Designing a minibinder against bacterial MutS

A tyrosine on a loop, with acidic residues on either side along the chain, was the landmark of this site. The target was the bacterial DNA mismatch repair protein MutS, or possibly one domain of it, and the binder was a helical protein of 64 residues. All the structures and outcomes here came from computation, and none was measured.

Target sequence: MKNEPLQIPIEDELDLHTYKPAEVRELLSEYLNACRERKFSSVRIIHGKGAGTLKRKVHSVLAKLKKIKSFHSAGRQEGGWGAIIVYLEK

Starting binder: DPEIIFEFDFDPANMSLEELREAFVVLIQAYSKYNKKGLLSKKERARILKIIKELRAEIKKLEN

In silico complex, binder last:
Amino acid sequence: MKNEPLQIPIEDELDLHTYKPAEVRELLSEYLNACRERKFSSVRIIHGKGAGTLKRKVHSVLAKLKKIKSFHSAGRQEGGWGAIIVYLEK
Amino acid sequence: DPEIIFEFDFDPANMSLEELREAFVVLIQAYSKYNKKGLLSKKERARILKIIKELRAEIKKLEN
């Protein structure tokens, strides 16, 4: 019996601020698919408050992805500034 | 616990596409979580990012 990989639970939050904008499409696609499989209805994507380059890239990618119900910038009650809330279909 | 991440035996060339995708998502989320908390040394960050990059490359090969 082989040793199985350690399972770390997937949470409804992903912080992208440490990644380059060019990496965002693939990171988001894989993460959101995994969240959808886990039946999450929404997730929080943290992009940071810098010059806005990562935020704009995240927004652009989310607008093009399939099976996204909607998304909007987080308000203070949603974890604040530097994040986008994404609502997933199915 | 960051040390749990380093106990994984990652050999992307011998992993199925499904295993690669799961490992990739688990690792990007764990990296983000622990790095935000300041729990990763410079060496640990470099090692995890290297593994993430290798997983990503292997996934791309299998999708094409």
């Amino acid at each position: 019996m082989k040793n199985e990989p350690l399972q770390i639970p997937i949470e409804d939050e992903l912080d992208l601020h440490t990644y380059k904008p060019a990496e965002v499409r693939e990171l988001l696609s894989e993460y959101l698919n995994a969240c959808r499989e886990r039946k999450f209805s929404s997730v929080r994507i943290i992009h940071g408050k810098g010059a806005g380059t990562l935020k704009r890239k995240v927004h652009s990618v989310l607008a093009k992805l399939k099976k996204i119900k909607s998304f909007h910038s987080a308000g203070r009650q949603e974890g604040g500034w530097g994040a986008i809330i994404v609502y997933l279909e199915k | 616990d960051p040390e749990i991440i380093f106990e994984f035996d990652f050999d992307p060339a011998n992993m199925s596409l499904e295993e690669l995708r799961e490992a990739f998502v688990v690792l990007i989320q764990a990296y983000s979580k622990y790095n935000k908390k300041g729990l990763l040394s410079k060496k640990e960050r470099a090692r995890i990012l290297k593994i993430i990059k290798e997983l990503r490359a292997e996934i791309k090969k299998l999708e094409n």

That tyrosine was the target's Y19. In the starting model, the binder's second helix ran past it and along a target helix bearing L27 and E30, while the third helix reached the target's E23 and E26. Each variant was built on the running best and compared with it.

Variant 1. Here was the takeaway for F24Q+E63P: predicted binding deteriorated. The binder's F24, in helix 2, had rested against the target's L27 and E30, and its E63, at the end of helix 3, had sat near the like-charged E30. The variant could not be placed reliably on the target. Losing the aromatic ring may have outweighed any relief from repulsion, though proline can also disturb a helix. Both mutations were dropped.

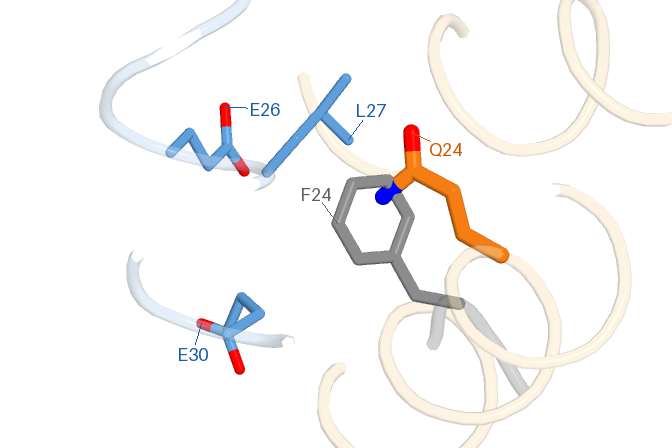
F24Q beside the target's E26, L27 and E30, with the old side chain in gray, the new one in orange and target residues in blue. Only one of the repeated predictions is pictured each time, with dashes for its possible hydrogen bonds; a bond that most other predictions lack is treated as absent in the text.

Variant 2. Next to the running best, the I28T variant was predicted to bind worse. The binder's I28, midway along helix 2, had nestled against the target's L14, Y19 and L27, with a backbone hydrogen bond to Y19. Threonine left the binding geometry uncertain, probably because it was too small and polar for that greasy patch. Isoleucine stayed.

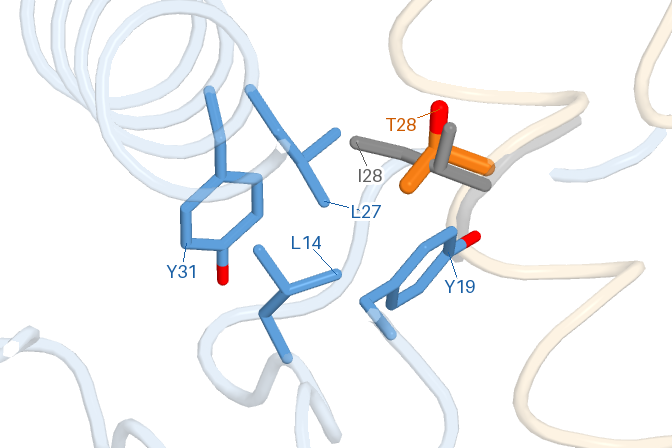
I28T with the target's L14, Y19, L27 and Y31.

Variant 3. What I4H produced was essentially unaltered predicted binding. The binder's I4, in helix 1, had made no lasting contact, and histidine only grazed the target's P5. The position seemed peripheral, and the mutation was not kept.

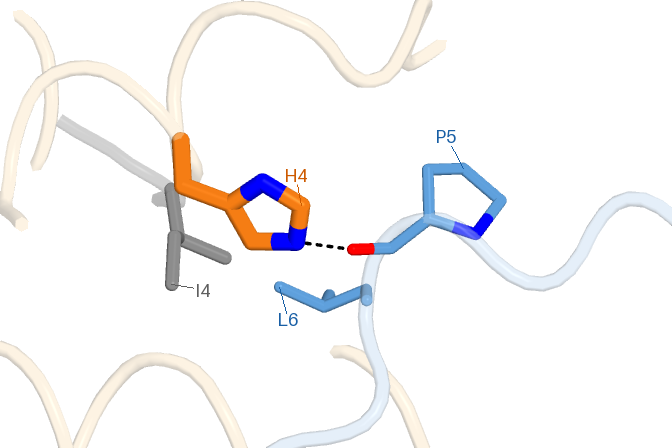
I4H with the target's P5 and L6.

Variant 4. Once S32Y was in the sequence, computed affinity was lower. The binder's S32, in helix 2, had sat against the target's D15 and hydrogen-bonded to its backbone. With tyrosine, no dependable model of the complex emerged. The likely trouble was a bulky ring where the two chains ran close together, and serine remained.

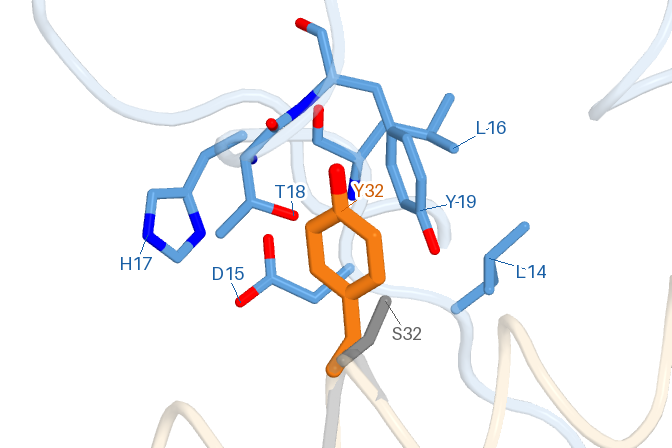
S32Y, with the variant laid onto the earlier design's pose, beside the target's L14 through Y19.

Variant 5. The takeaway for F8S was that predicted binding held steady. The binder's F8, in a loop, had leaned on the target's P5 and L6, whereas serine found no regular partner. That hydrophobic contact apparently contributed little, and the running best was unchanged.

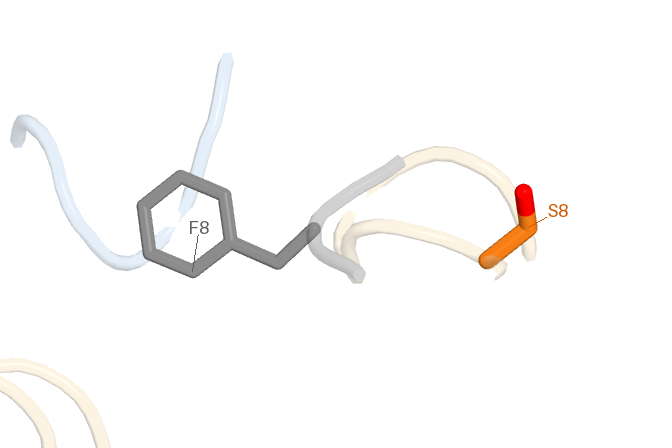
F8S, with the old binder laid onto the new pose and no target residue close enough to be drawn.

Variant 6. Beside the running best, the F8V variant was expected to bind about equally well. Valine kept the contact with the target's L6 but not P5, and the binder's I5 picked up the target's I8. Large, medium and small side chains had now fared alike here, and F8 stayed.

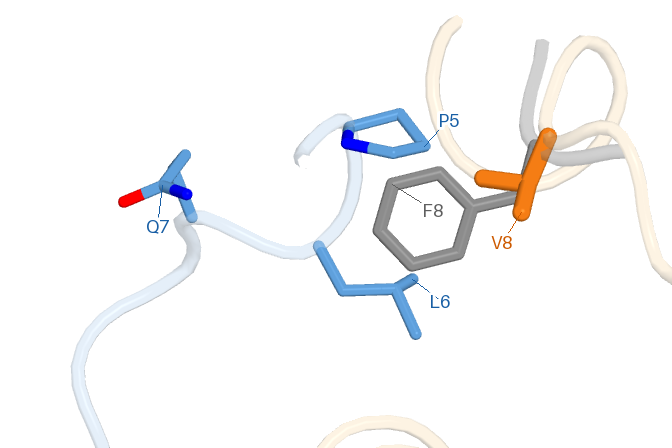
F8V with the target's P5, L6 and Q7.

Variant 7. What F24Y produced was tighter predicted binding. The binder's new tyrosine lay against the target's L27 and E30, just as phenylalanine had. A hydroxyl might suit the boundary between a leucine and a glutamate, but no new hydrogen bond appeared, so the contacts did not explain the gain. This became the running best.

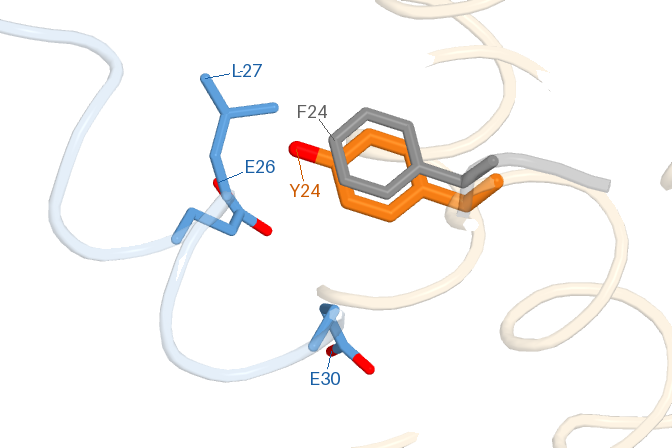
F24Y with the target's E26, L27 and E30.

Variant 8. With Y24R+R56Y in the sequence, computed affinity was far lower. The binder gave up both its ring against the target's L27 and E30 and the salt bridge from R56, in helix 3, to the target's E26. No trustworthy placement was found. Arginine may have been a poor cover for L27, even with acids nearby, but the two effects could not be separated. Neither mutation was kept.

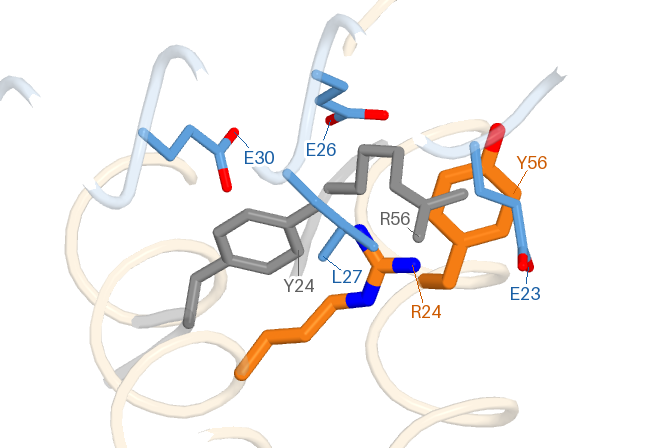
Y24R+R56Y with the target's E23, E26, L27 and E30.

Variant 9. Here was the takeaway for E18K+R56M: predicted binding improved. The binder's position 18, in helix 2, had no stable contact before or after. M56 still lay against the target's E26, without the salt bridge, and the binder's I28 lost its side-chain contact with the target's Y19. Those losses hardly explained a gain. Methionine may have suited the hydrocarbon part of E26, or lysine may have helped at a distance from this acidic surface. Both were carried forward.

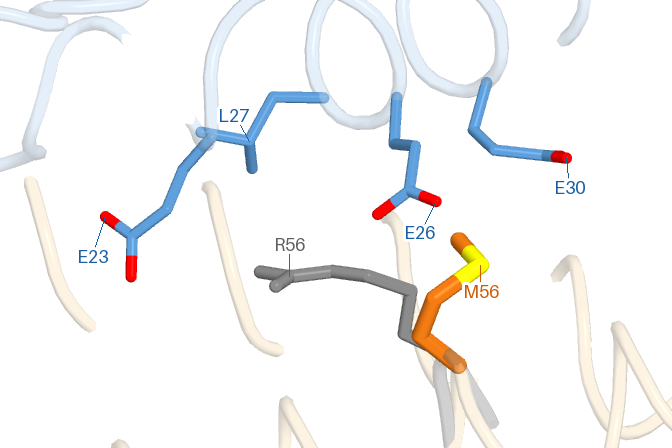
R56M with the target's E23, E26, L27 and E30.

Variant 10. Against the running best, the E22D+Y24V variant was predicted to bind worse. In helix 2, the binder's D22 preserved the salt bridge that E22 had made with the target's R38, while V24 touched E30 but no longer reached L27. Elsewhere, the binder's I28 met the target's L14 and its L49 met Y19, while its K60 and E63 eased away from E26 and E30. The missing ring was the likelier culprit, though it was not tested alone. Both mutations were discarded.

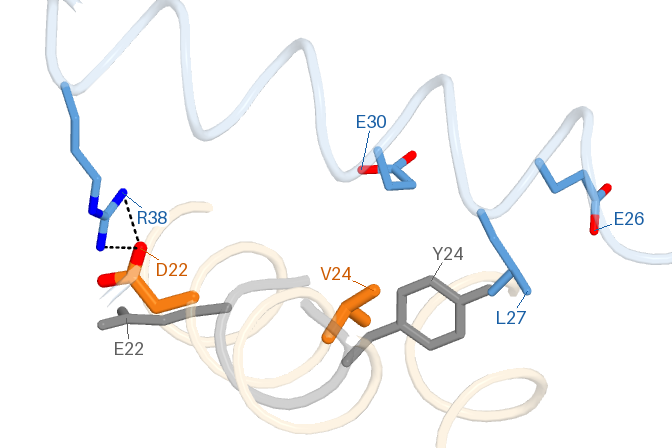
E22D+Y24V with the target's E26, L27, E30 and R38.

Variant 11. What S32G+K36A produced was much tighter predicted binding. In helix 2, the binder's S32 had hydrogen-bonded to the backbone of the target's D15, and K36, first paired with E13, had by now formed a salt bridge to D15. Both bonds vanished. G32 merely brushed the target's D15, T18 and Y19, and A36 brushed D15, H17 and T18.

The gains appeared elsewhere. The binder's Q29 hydrogen-bonded to the backbone of the target's P9, its N35 hydrogen-bonded to T18, and its M56 reached E30, although its R21 and K60 lost some packing against E30 and E26. Smaller side chains plausibly let the helix settle better against the target. The pair entered the running best and shared the credit.

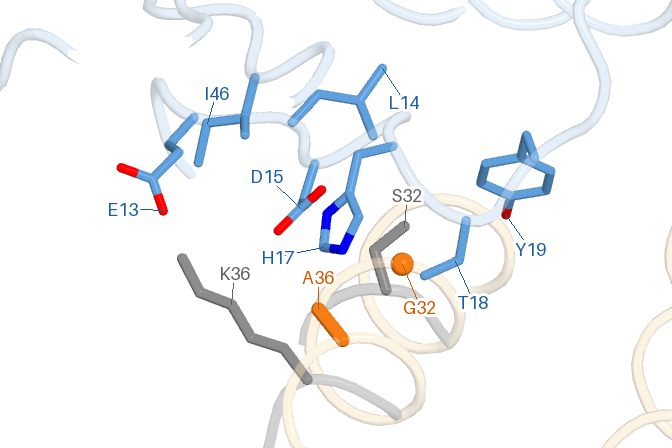
S32G+K36A with the target's E13, L14, D15, H17, T18, Y19 and I46.

Variant 12. Once D9N+A36R was introduced, computed affinity was lower. The binder's loop position 9 skimmed the target's N3 either way, and its I28 gained a contact with L14. R36 pressed against the target's D15 and H17 and formed a salt bridge with D15, but also approached the positively charged R44. Bulk or repulsion may have outweighed the bridge, and the variant was set aside.

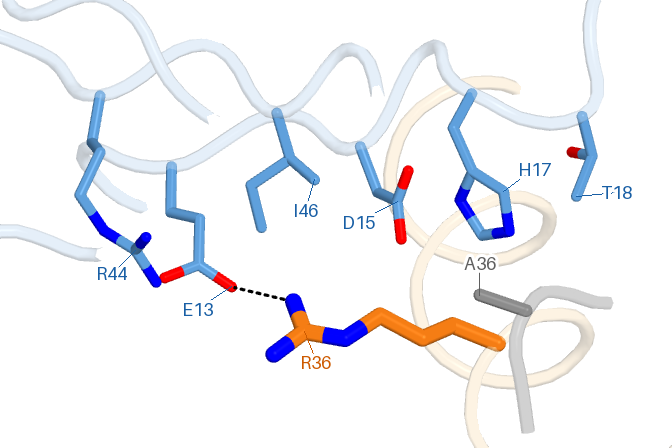
A36R with the target's E13, D15, H17, T18, R44 and I46.

Variant 13. The takeaway for N35E+A36R was that predicted binding deteriorated. The binder's E35, in helix 2, still touched the target's T18 but lacked asparagine's hydrogen bond. R36 again bridged to the target's D15 and lay against H17. Either mutation could have been costly, and neither was kept.

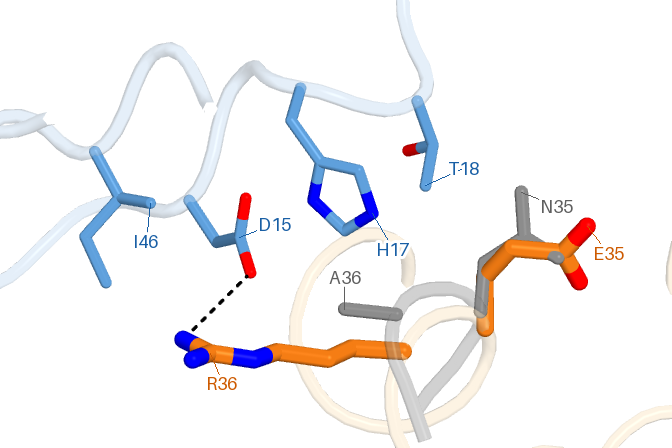
N35E+A36R with the target's D15, H17, T18 and I46.

Variant 14. Next to the running best, the I5L+A36R variant was expected to bind worse. In helix 1, the binder's L5 just reached the target's I8, where isoleucine had held no steady contact. R36 once more met the target's D15 and H17, salt bridge included. The clash of charges with R44 had appeared only in variant 12, so bulk was the explanation that better fitted every arginine variant here. The running best stood.

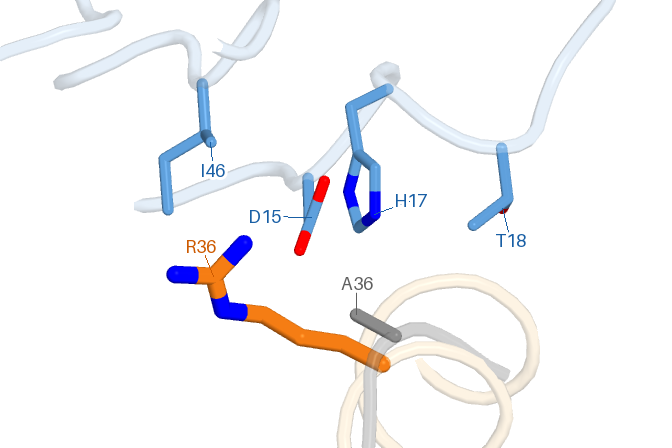
A36R with the target's D15, H17, T18 and I46.

Variant 15. What D9N+A23T produced was much the same predicted binding. The binder's N9 shifted from the target's N3 to M1, and T23, in helix 2, made a glancing contact with L6 that alanine had lacked. The pair was not adopted, but its neutrality pointed toward A36R as the problem in variant 12.

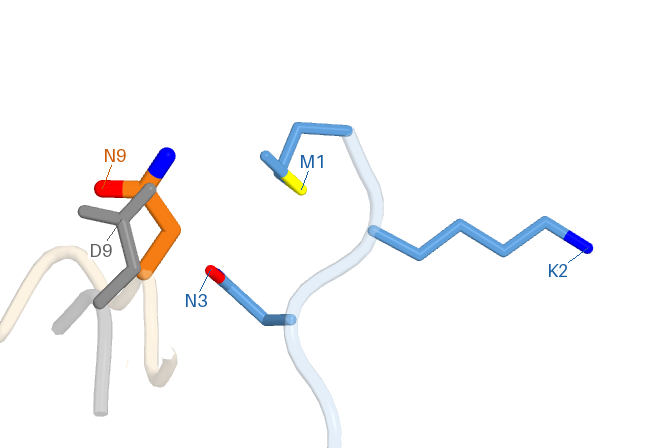
D9N with the target's M1, K2 and N3.

Variant 16. With I5L alone in the sequence, computed affinity was essentially unchanged. The binder's leucine again just reached the target's I8, and it was not retained. Since I5L was harmless by itself, the loss in variant 14 could be traced to A36R.

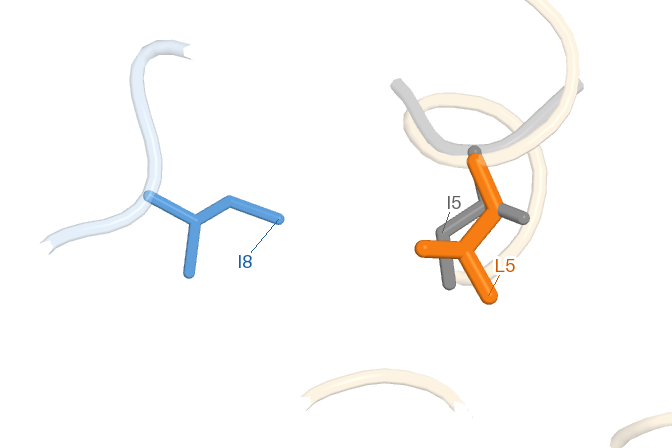
I5L with the target's I8.

The best design overall was variant 11, carrying E18K+F24Y+S32G+K36A+R56M. It was predicted to bind far better than the starting binder, and its interface was modelled with confidence.

Final binder: DPEIIFEFDFDPANMSLKELREAYVVLIQAYGKYNAKGLLSKKERARILKIIKELMAEIKKLEN

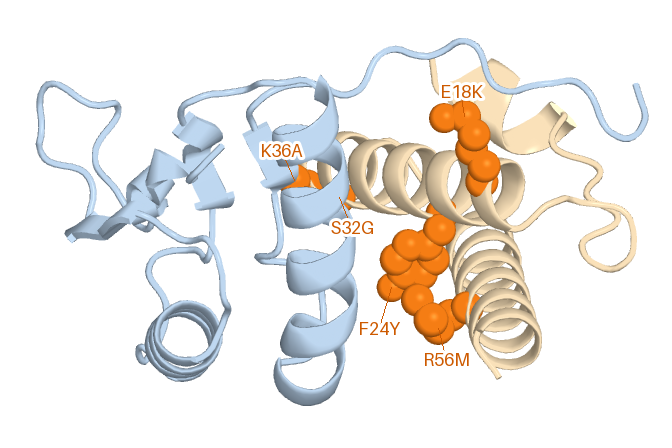
The whole final complex, with the target in pale blue, the binder in pale orange and the side chains that differ from the start as orange spheres.

So what did this target want? The predictions favored an interface carried by the binder's second helix, with an aromatic ring at 24, preferably tyrosine, over the target's L27 and E30, and a hydrophobic isoleucine at 28 beside L27 and Y19. They favored very small residues at 32 and 36, facing the target's stretch from D15 to Y19, and methionine at 56 when paired with lysine at 18.

The best model also used the binder's V25 against the target's I10, Y31 and A34, its Y31 against Y19, and hydrogen bonds from its Q29 and N35. Its R21, K33 and K60 formed salt bridges with the target's E30, E11 and E26. None of these positions was tested alone, and the binder's positions 4, 5 and 8 made little difference.

The predictions argued against removing the ring at 24, a small polar residue at 28, and bulk at 32 or 36, even when a long side chain at 36 offered a salt bridge.